# An antibody Fv against a CoA-binding domain protein

How can an antibody grip a surface where an arginine, several glutamates and exposed leucines lie close together? Charged groups give up water on binding and need new partners, while nonpolar groups need a close fit. That is the problem posed by a patch of helices and loops on the target, a CoA-binding domain-containing protein from Erysipelotrichales.

Target sequence: MKSIDILRDFKNFAVLGATIDEEKYGFKIVQRLCEIGKTVYPISPKYEEVNSLKAYKSLLAIERPIDVVVFVINKKFASQYIAEMRELGIGFAWMQPGTYDDNLINDIQSLGITPIKDCVLIVSKEL

Starting Fv: VH: DVQLQESGPSLVKPSQTLSLTCSVTGDSVTNRWWSWIRKFPGNRLEYMGYVAVNGNVYYNPSLKSRISITRDTSKNQYYLDLNSVTTEDTATYYCANIGGDYWGQGTLVTVSA VL: DIVLTQSPATLSVTPGNSVSLSCRASQSISELLHWYQQKSHESPRLLIKAASTRMSGIPSRFSGSGSGTDFTLSINSVETEDFGMYFCQQIISENGTFGGGTKLEIK

Backbone model:
Amino acid sequence: MKSIDILRDFKNFAVLGATIDEEKYGFKIVQRLCEIGKTVYPISPKYEEVNSLKAYKSLLAIERPIDVVVFVINKKFASQYIAEMRELGIGFAWMQPGTYDDNLINDIQSLGITPIKDCVLIVSKEL
Amino acid sequence: DVQLQESGPSLVKPSQTLSLTCSVTGDSVTNRWWSWIRKFPGNRLEYMGYVAVNGNVYYNPSLKSRISITRDTSKNQYYLDLNSVTTEDTATYYCANIGGDYWGQGTLVTVSA
Amino acid sequence: DIVLTQSPATLSVTPGNSVSLSCRASQSISELLHWYQQKSHESPRLLIKAASTRMSGIPSRFSGSGSGTDFTLSINSVETEDFGMYFCQQIISENGTFGGGTKLEIK
Repeated sequence: MKSIDILRDFKNFAVLGATIDEEKYGFKIVQRLCEIGKTVYPISPKYEEVNSLKAYKSLLAIERPIDVVVFVINKKFASQYIAEMRELGIGFAWMQPGTYDDNLINDIQSLGITPIKDCVLIVSKEL
Repeated sequence: DVQLQESGPSLVKPSQTLSLTCSVTGDSVTNRWWSWIRKFPGNRLEYMGYVAVNGNVYYNPSLKSRISITRDTSKNQYYLDLNSVTTEDTATYYCANIGGDYWGQGTLVTVSA
Repeated sequence: DIVLTQSPATLSVTPGNSVSLSCRASQSISELLHWYQQKSHESPRLLIKAASTRMSGIPSRFSGSGSGTDFTLSINSVETEDFGMYFCQQIISENGTFGGGTKLEIK
């Protein structure tokens, strides 16, 4: 499934690494997904709110459907969220540039999750 | 609402293959991750494995190559096959979604000569 | 493999009293632990997900706490319908290990 199809076809996105710092990708991606009409769940251990949206400390705290999890975090923090994705049955991990290595991608695939290696900011311009 | 129902034999002879079906209603079998769990006499639970949305499977290493989990989209079912059973495989078998919020009623399978 | 040790194995209680059930993991599992109740002849019922999140429809007398390796299920003012088995399950790894269970029975 291509990156553009993921952004076109799915509505509910969680964003790991969400932040209030408008210069960081964690803010820009939350904002962009909202701009293109998506339901967005910011995930942050630090902030209560991002882009005027309630932020959550974990994926398991979200009681609504999640279609895609966008990774805007260092790969060393990914394993907990991968476990949460498996528990919730979330099938798509959108991996922003710099958030993965080959080992992480292989682990994600072996668990039944499809990794998407692309940038939301770039791909969303083609909608 | 999602509902799960196990079906299959209640008695299986040693060395045979135990084959169980989970029938899913209220959702497509391809929309969720589905698991098998069993409860032994004495109340010990064992997680057996799952099939993911993309068709990849996980099997508990304790079951090694004896286990197979498959699904059939046209029947909206998924299956457990456990090869070369012994009396130690006597248990109540449950189908469930991976998150554990939907369970079948369970089916007791006795392995006996 | 991650081992979950539940204690006590059996807990006898008079209805109206409060109890705590323990689940200890052999290594840190963060908050990735579920609690289930299973009554005789019933399927397991998910009570608490992710250590502390009570599932919809579960009475408020049930609560979960803990992180890392030590987890507790608390039942305030036990009712007669609460008797049965209680299991913890780790969900950080794909093998989804269960604890050995605690039987809650009438004193």

All structures here are models, and the effects on binding are predicted by scoring their interfaces, not measured. Numbering runs sequentially along each chain, without an antibody numbering scheme. Binder residues carry VH or VL, and all others belong to the target. Each step mutates the reference, the best design so far.

## The heavy-chain loops and CDR-L3

Step 1. What happens with VH W33G, VH G100H and VL S93N?

Result: The set is predicted to diminish binding sharply. In CDR-H1, VH W33 lies against R86, G89, L111, G112 and I113, a surface that glycine cannot cover. VH G100 only grazes E87, and VL S93 hydrogen-bonds to R86 through its backbone. The variant has no reliable pose, so the lost ring is only a suspect.

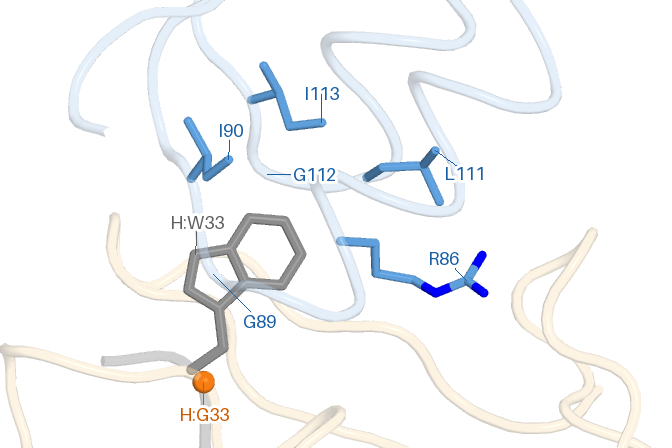
VH W33G near R86, G89 and L111, with the old side chain gray, the new one orange and target residues blue. In every panel, a dashed line is a polar contact in that particular model; the text goes by what most predictions agree on, which may be fewer bonds.

Step 2. How do the modest changes VL S30A and VL I91L fare?

Result: They are strongly disfavored by the calculation. VL S30, in CDR-L1, hardly reaches Q80. VL I91, in CDR-L3, packs against E87 and makes a backbone hydrogen bond to R86. Leucine branches differently and may fit less well, but the model cannot place this variant with confidence.

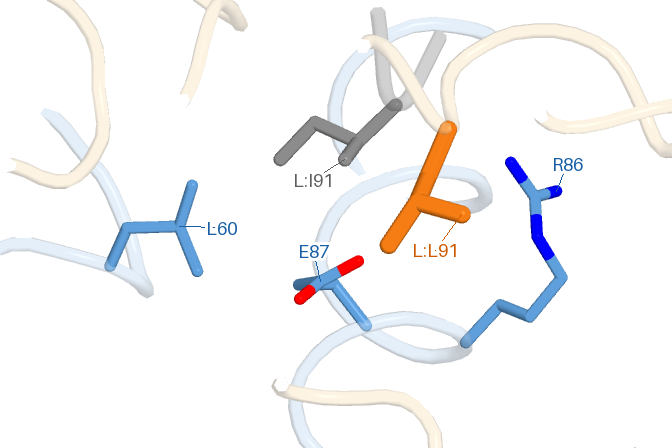
VL I91L overlaid on the reference pose, near L60, R86 and E87.

Step 3. What about VH W33Y, VH Y50W and VH I98S?

Result: This is a poorer predicted binder. All three original side chains rest on R86, and VH I98 also meets E87. Exchanging two rings and shrinking the isoleucine may disturb their shared fit, though the pose is too uncertain to tell.

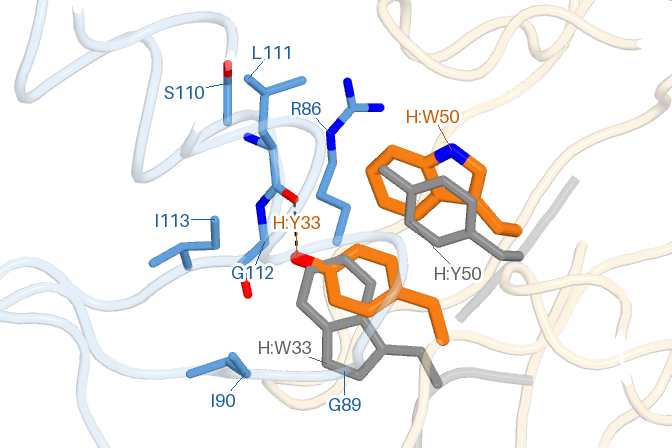
VH W33Y and VH Y50W near R86, L111 and G112.

Step 4. Do the aromatic mutations VH I98Y and VL I92W help?

Result: The pair is far inferior by the score. VH I98, in CDR-H3, and VL I92, with its backbone hydrogen bond, both engage R86. Larger rings could crowd the arginine, and no dependable pose emerges.

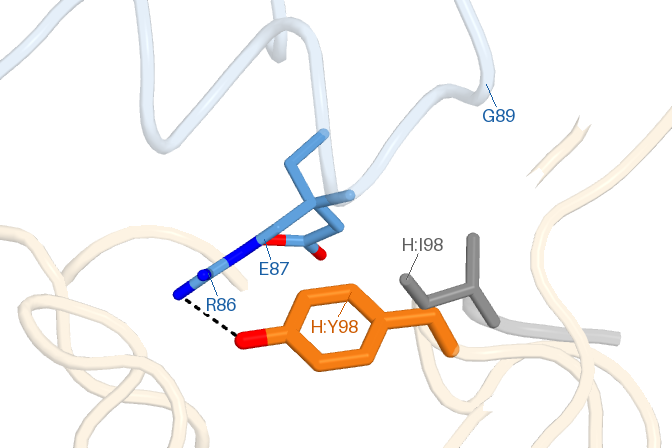
VH I98Y near R86, E87 and G89.

## CDR-H2 and the light-chain contacts

Step 5. What follows from VH N54T, VH I98F and VL E94Q?

Result: Predicted binding diminishes greatly, and the pose is unresolved. VH N54 hydrogen-bonds to the G112 backbone, which threonine may not reach. VL E94 packs against R86 and L111, and glutamine removes its negative charge near the arginine. VH 98 again receives a ring, so any of the three could be responsible.

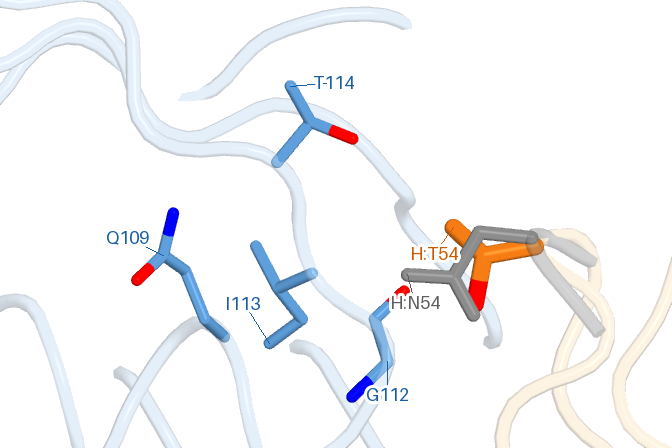
VH N54T overlaid on the reference pose, near Q109 and G112.

Step 6. And VH N54Y with VL E94N?

Result: The calculation heavily disfavors them. Tyrosine replaces the small amide that bonds to G112, while asparagine is neutral and shorter than the glutamate beside R86. Both contacts may suffer, but there is no trustworthy pose to check.

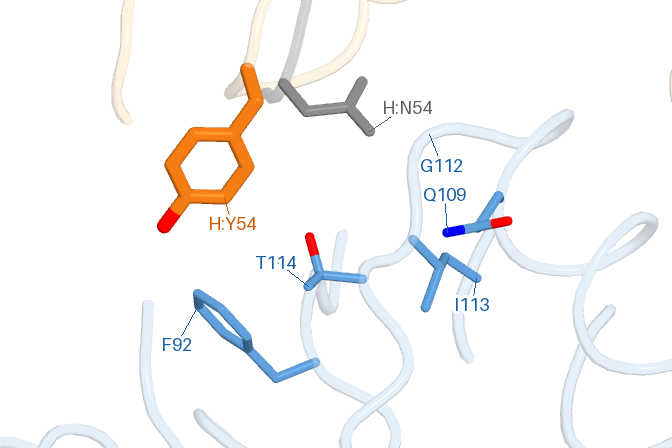
VH N54Y near Q109, G112 and I113.

Step 7. How does the Fv respond to VL S30L and VL I92D?

Result: It becomes a much poorer predicted binder, with no settled pose. Leucine adds bulk near Q80. Aspartate might seem a match for R86, but VL I92 bonds to it through the backbone, so a charged side chain could pay for burial without finding a partner.

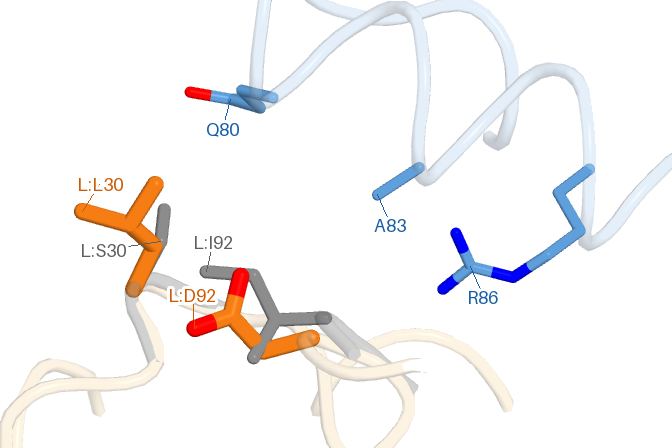
VL I92D and VL S30L overlaid on the reference pose, near Q80, A83 and R86.

Step 8. What if the same positions take VL S30Y and VL I92L?

Result: These mutations are predicted to boost binding, and both enter the reference. VL Y30 packs against Q80, which serine scarcely touched, and VL L92 keeps the backbone bond to R86. The ring's extra contact is a plausible cause, although neither mutation is tested alone.

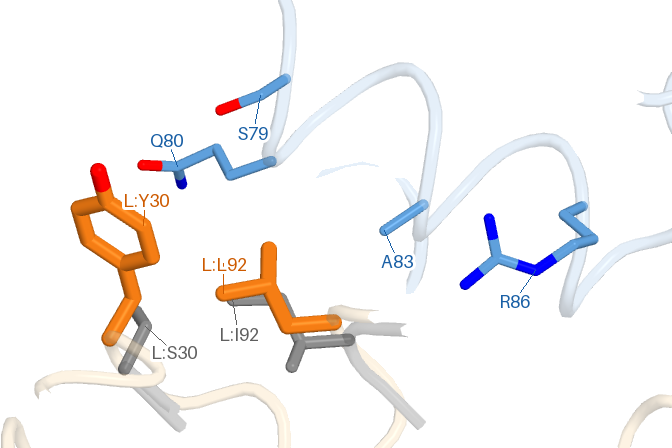
VL I92L and VL S30Y near S79, Q80, A83 and R86.

## Around R86 and E87

Step 9. What do VH Y50N and VH I98Y do?

Result: They give a design that is far inferior by the score. In this reference, VH Y50 packs against R86 and hydrogen-bonds to the L111 backbone. Asparagine is probably too short to do both, and tyrosine adds bulk where VH I98 meets R86 and E87. The pose is uncertain.

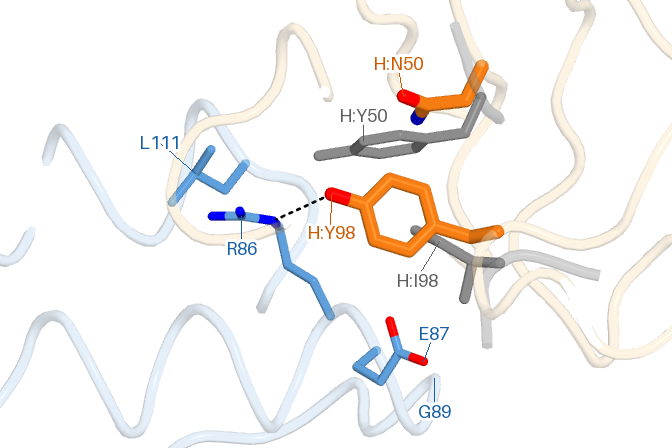
VH I98Y and VH Y50N near R86, E87 and L111.

Step 10. How about VH I98L, VL L32F and VL E94R?

Result: A large drop in binding is predicted, without a credible pose. Arginine at VL 94 puts a positive charge near R86, making repulsion a possible cause. The other mutations reshape the packing of VL L32 against Q80 and E84, and of VH I98 against R86 and E87.

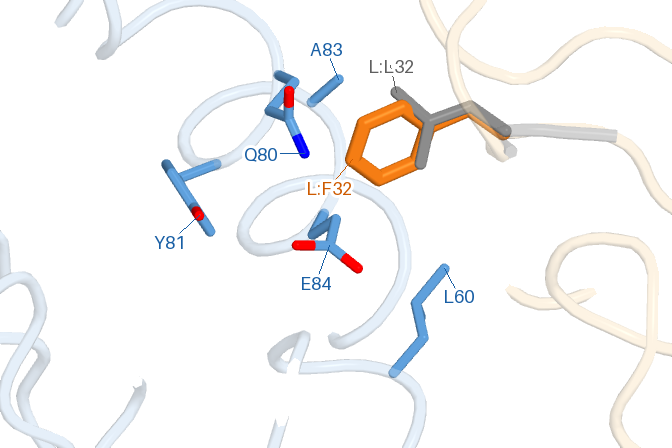
VL L32F overlaid on the reference pose, near Q80 and E84.

Step 11. Where do VH G99W, VL Y30H and VL L92F lead?

Result: They yield a much poorer predicted binder. VH G99 just brushes E87, and tryptophan may be too bulky there. Histidine offers Q80 a smaller ring, while phenylalanine enlarges a residue whose backbone holds R86. With no reliable pose, these remain guesses.

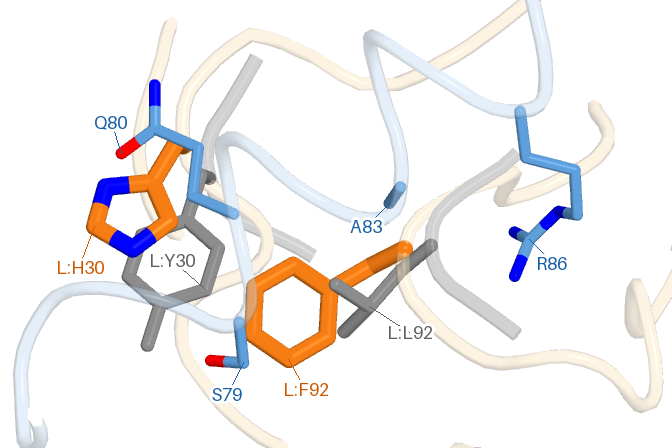
VL L92F and VL Y30H near S79, Q80 and R86.

Step 12. What comes of VH W33Q and VL H34K?

Result: The pair is favored by the calculation and joins the reference. VH Q33 trades tryptophan's broad packing for a hydrogen bond to the R86 backbone. VL K34 forms a salt bridge with E87, where histidine made a hydrogen bond. These polar pairings apparently outweigh the losses, which include VH I98 packing against E87 and a bond from VL K49 to the L60 backbone.

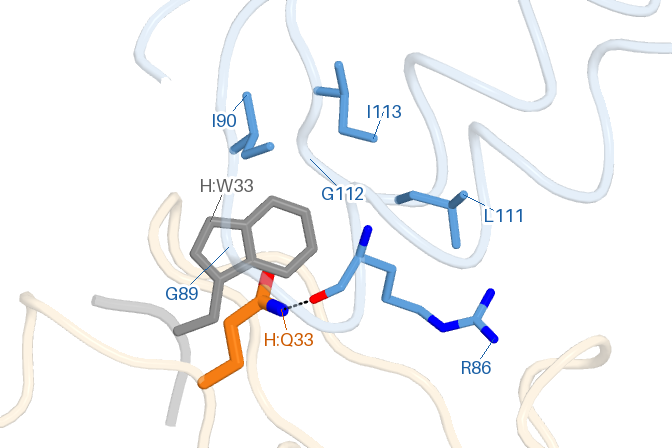
VH W33Q near R86, G89 and L111.

Step 13. How do VL Y30N, VL L92Y and VL E94Y compare?

Result: They are strongly disfavored by the calculation, and the pose is indeterminate. Asparagine removes the ring against Q80. The tyrosines replace VL L92, which now also touches S79, and the acidic VL E94 beside R86. Lost packing, crowding or lost charge could each contribute.

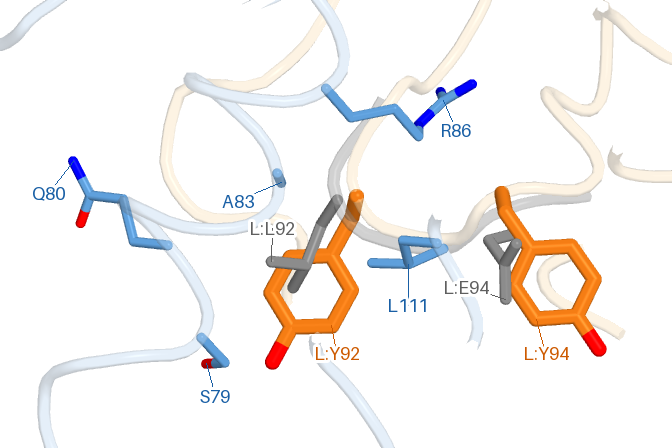
VL L92Y and VL E94Y near S79, R86 and L111.

Step 14. What is the effect of VH G99Q, VL K34H and VL G96K?

Result: The set is predicted to boost binding greatly and is carried forward. The salt bridge to E87 now comes from VL K96, where glycine had no steady contact, and the restored VL H34 makes no lasting contact. VH Q99 adds a hydrogen bond to the E87 backbone, while VH I98 loses its packing against R86. Holding E87 by both side chain and backbone may explain the gain.

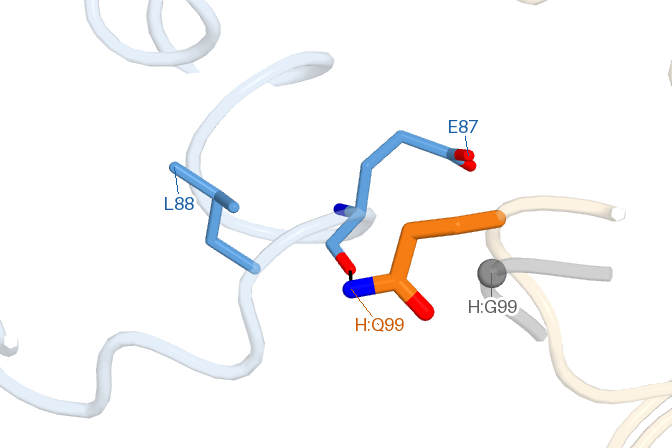
VH G99Q near E87 and L88.

Step 15. What about the larger side chains of VH Y50W and VL I91Y?

Result: The variant is far inferior by the score. VH W50 still rests on R86, and VL Y91 keeps isoleucine's contacts with R86 and E87 while also reaching L60. The contacts alone do not explain the drop, but the pose shifts, perhaps to accommodate the rings.

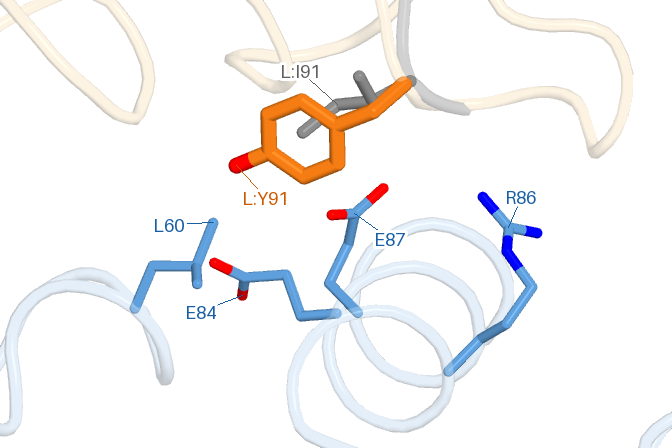
VL I91Y near L60, R86 and E87.

Step 16. How do VH Q33N, VL L32W and VL I91H fare?

Result: Predicted binding diminishes steeply. Asparagine, one carbon shorter than glutamine, may miss the R86 backbone. Rings replace the aliphatic side chains that pack against Q80, E84 and E87 and may fit poorly, though no convincing pose shows this.

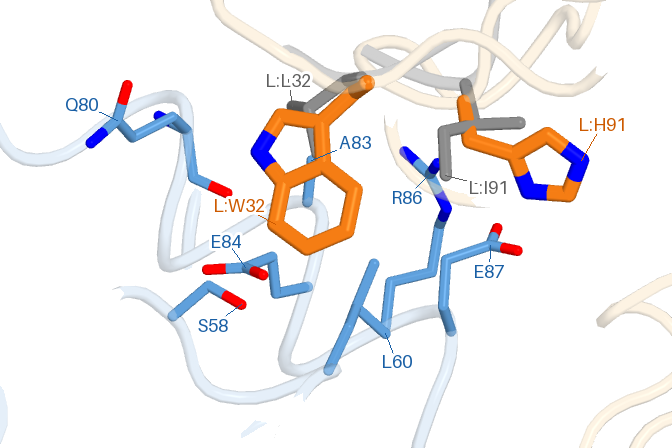
VL L32W and VL I91H overlaid on the reference pose, near Q80, E84 and E87.

Step 17. What happens with VH I98P and VL E94M?

Result: This is a poorer predicted binder. Proline loses isoleucine's contact with E87, and methionine touches R86 but no longer L111. VH Q33 also loses its bond to the R86 backbone. A backbone hydrogen bond from VL S93 to R86 and packing of VL K96 against E87 appear, but seem not to compensate.

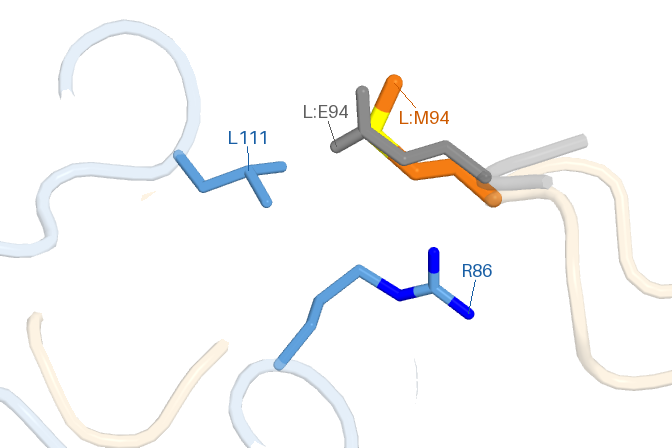
VL E94M near R86 and L111.

## What this target wants from a binder

The best design is the reference from step 14, carrying VH W33Q, VH G99Q, VL S30Y, VL I92L and VL G96K. It is a far better predicted binder than the start, with a confidently modelled interface.

Final Fv: VH: DVQLQESGPSLVKPSQTLSLTCSVTGDSVTNRQWSWIRKFPGNRLEYMGYVAVNGNVYYNPSLKSRISITRDTSKNQYYLDLNSVTTEDTATYYCANIQGDYWGQGTLVTVSA VL: DIVLTQSPATLSVTPGNSVSLSCRASQSIYELLHWYQQKSHESPRLLIKAASTRMSGIPSRFSGSGSGTDFTLSINSVETEDFGMYFCQQILSENKTFGGGTKLEIK

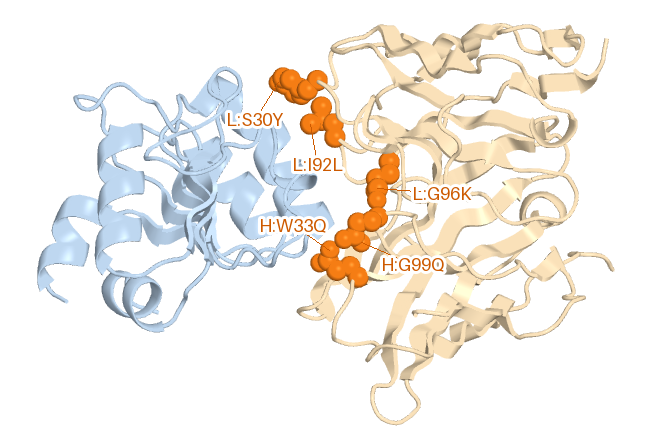
The final complex, with the target pale blue, the binder pale orange and side chains that differ from the start as orange spheres.

The predictions favor an interface centered on R86 and E87. Glutamines at VH 33 and VH 99 bond to their backbones, and lysine at VL 96 pairs with the E87 carboxylate. R86 also receives backbone bonds from VL I91 and VL L92, and packing from the aromatic VH Y50 and acidic VL E94. The aliphatic VH I98 and VL I91 lie against E87.

Around this center, the models favor tyrosine at VL 30, which packs against Q80 and hydrogen-bonds to S79, and leucine at VL 32 against Q80 and E84. The small amide of VH N54 bonds to the G112 backbone, and framework VL K49 forms a salt bridge with E63.

The calculations disfavor every variant with a ring at VH 98, VL 32, VL 91 or VL 92, and every one that replaces VH Y50, VH N54 or VL E94. Because mutations always come in groups, these are warnings about combinations, and no single substitution is shown to be at fault.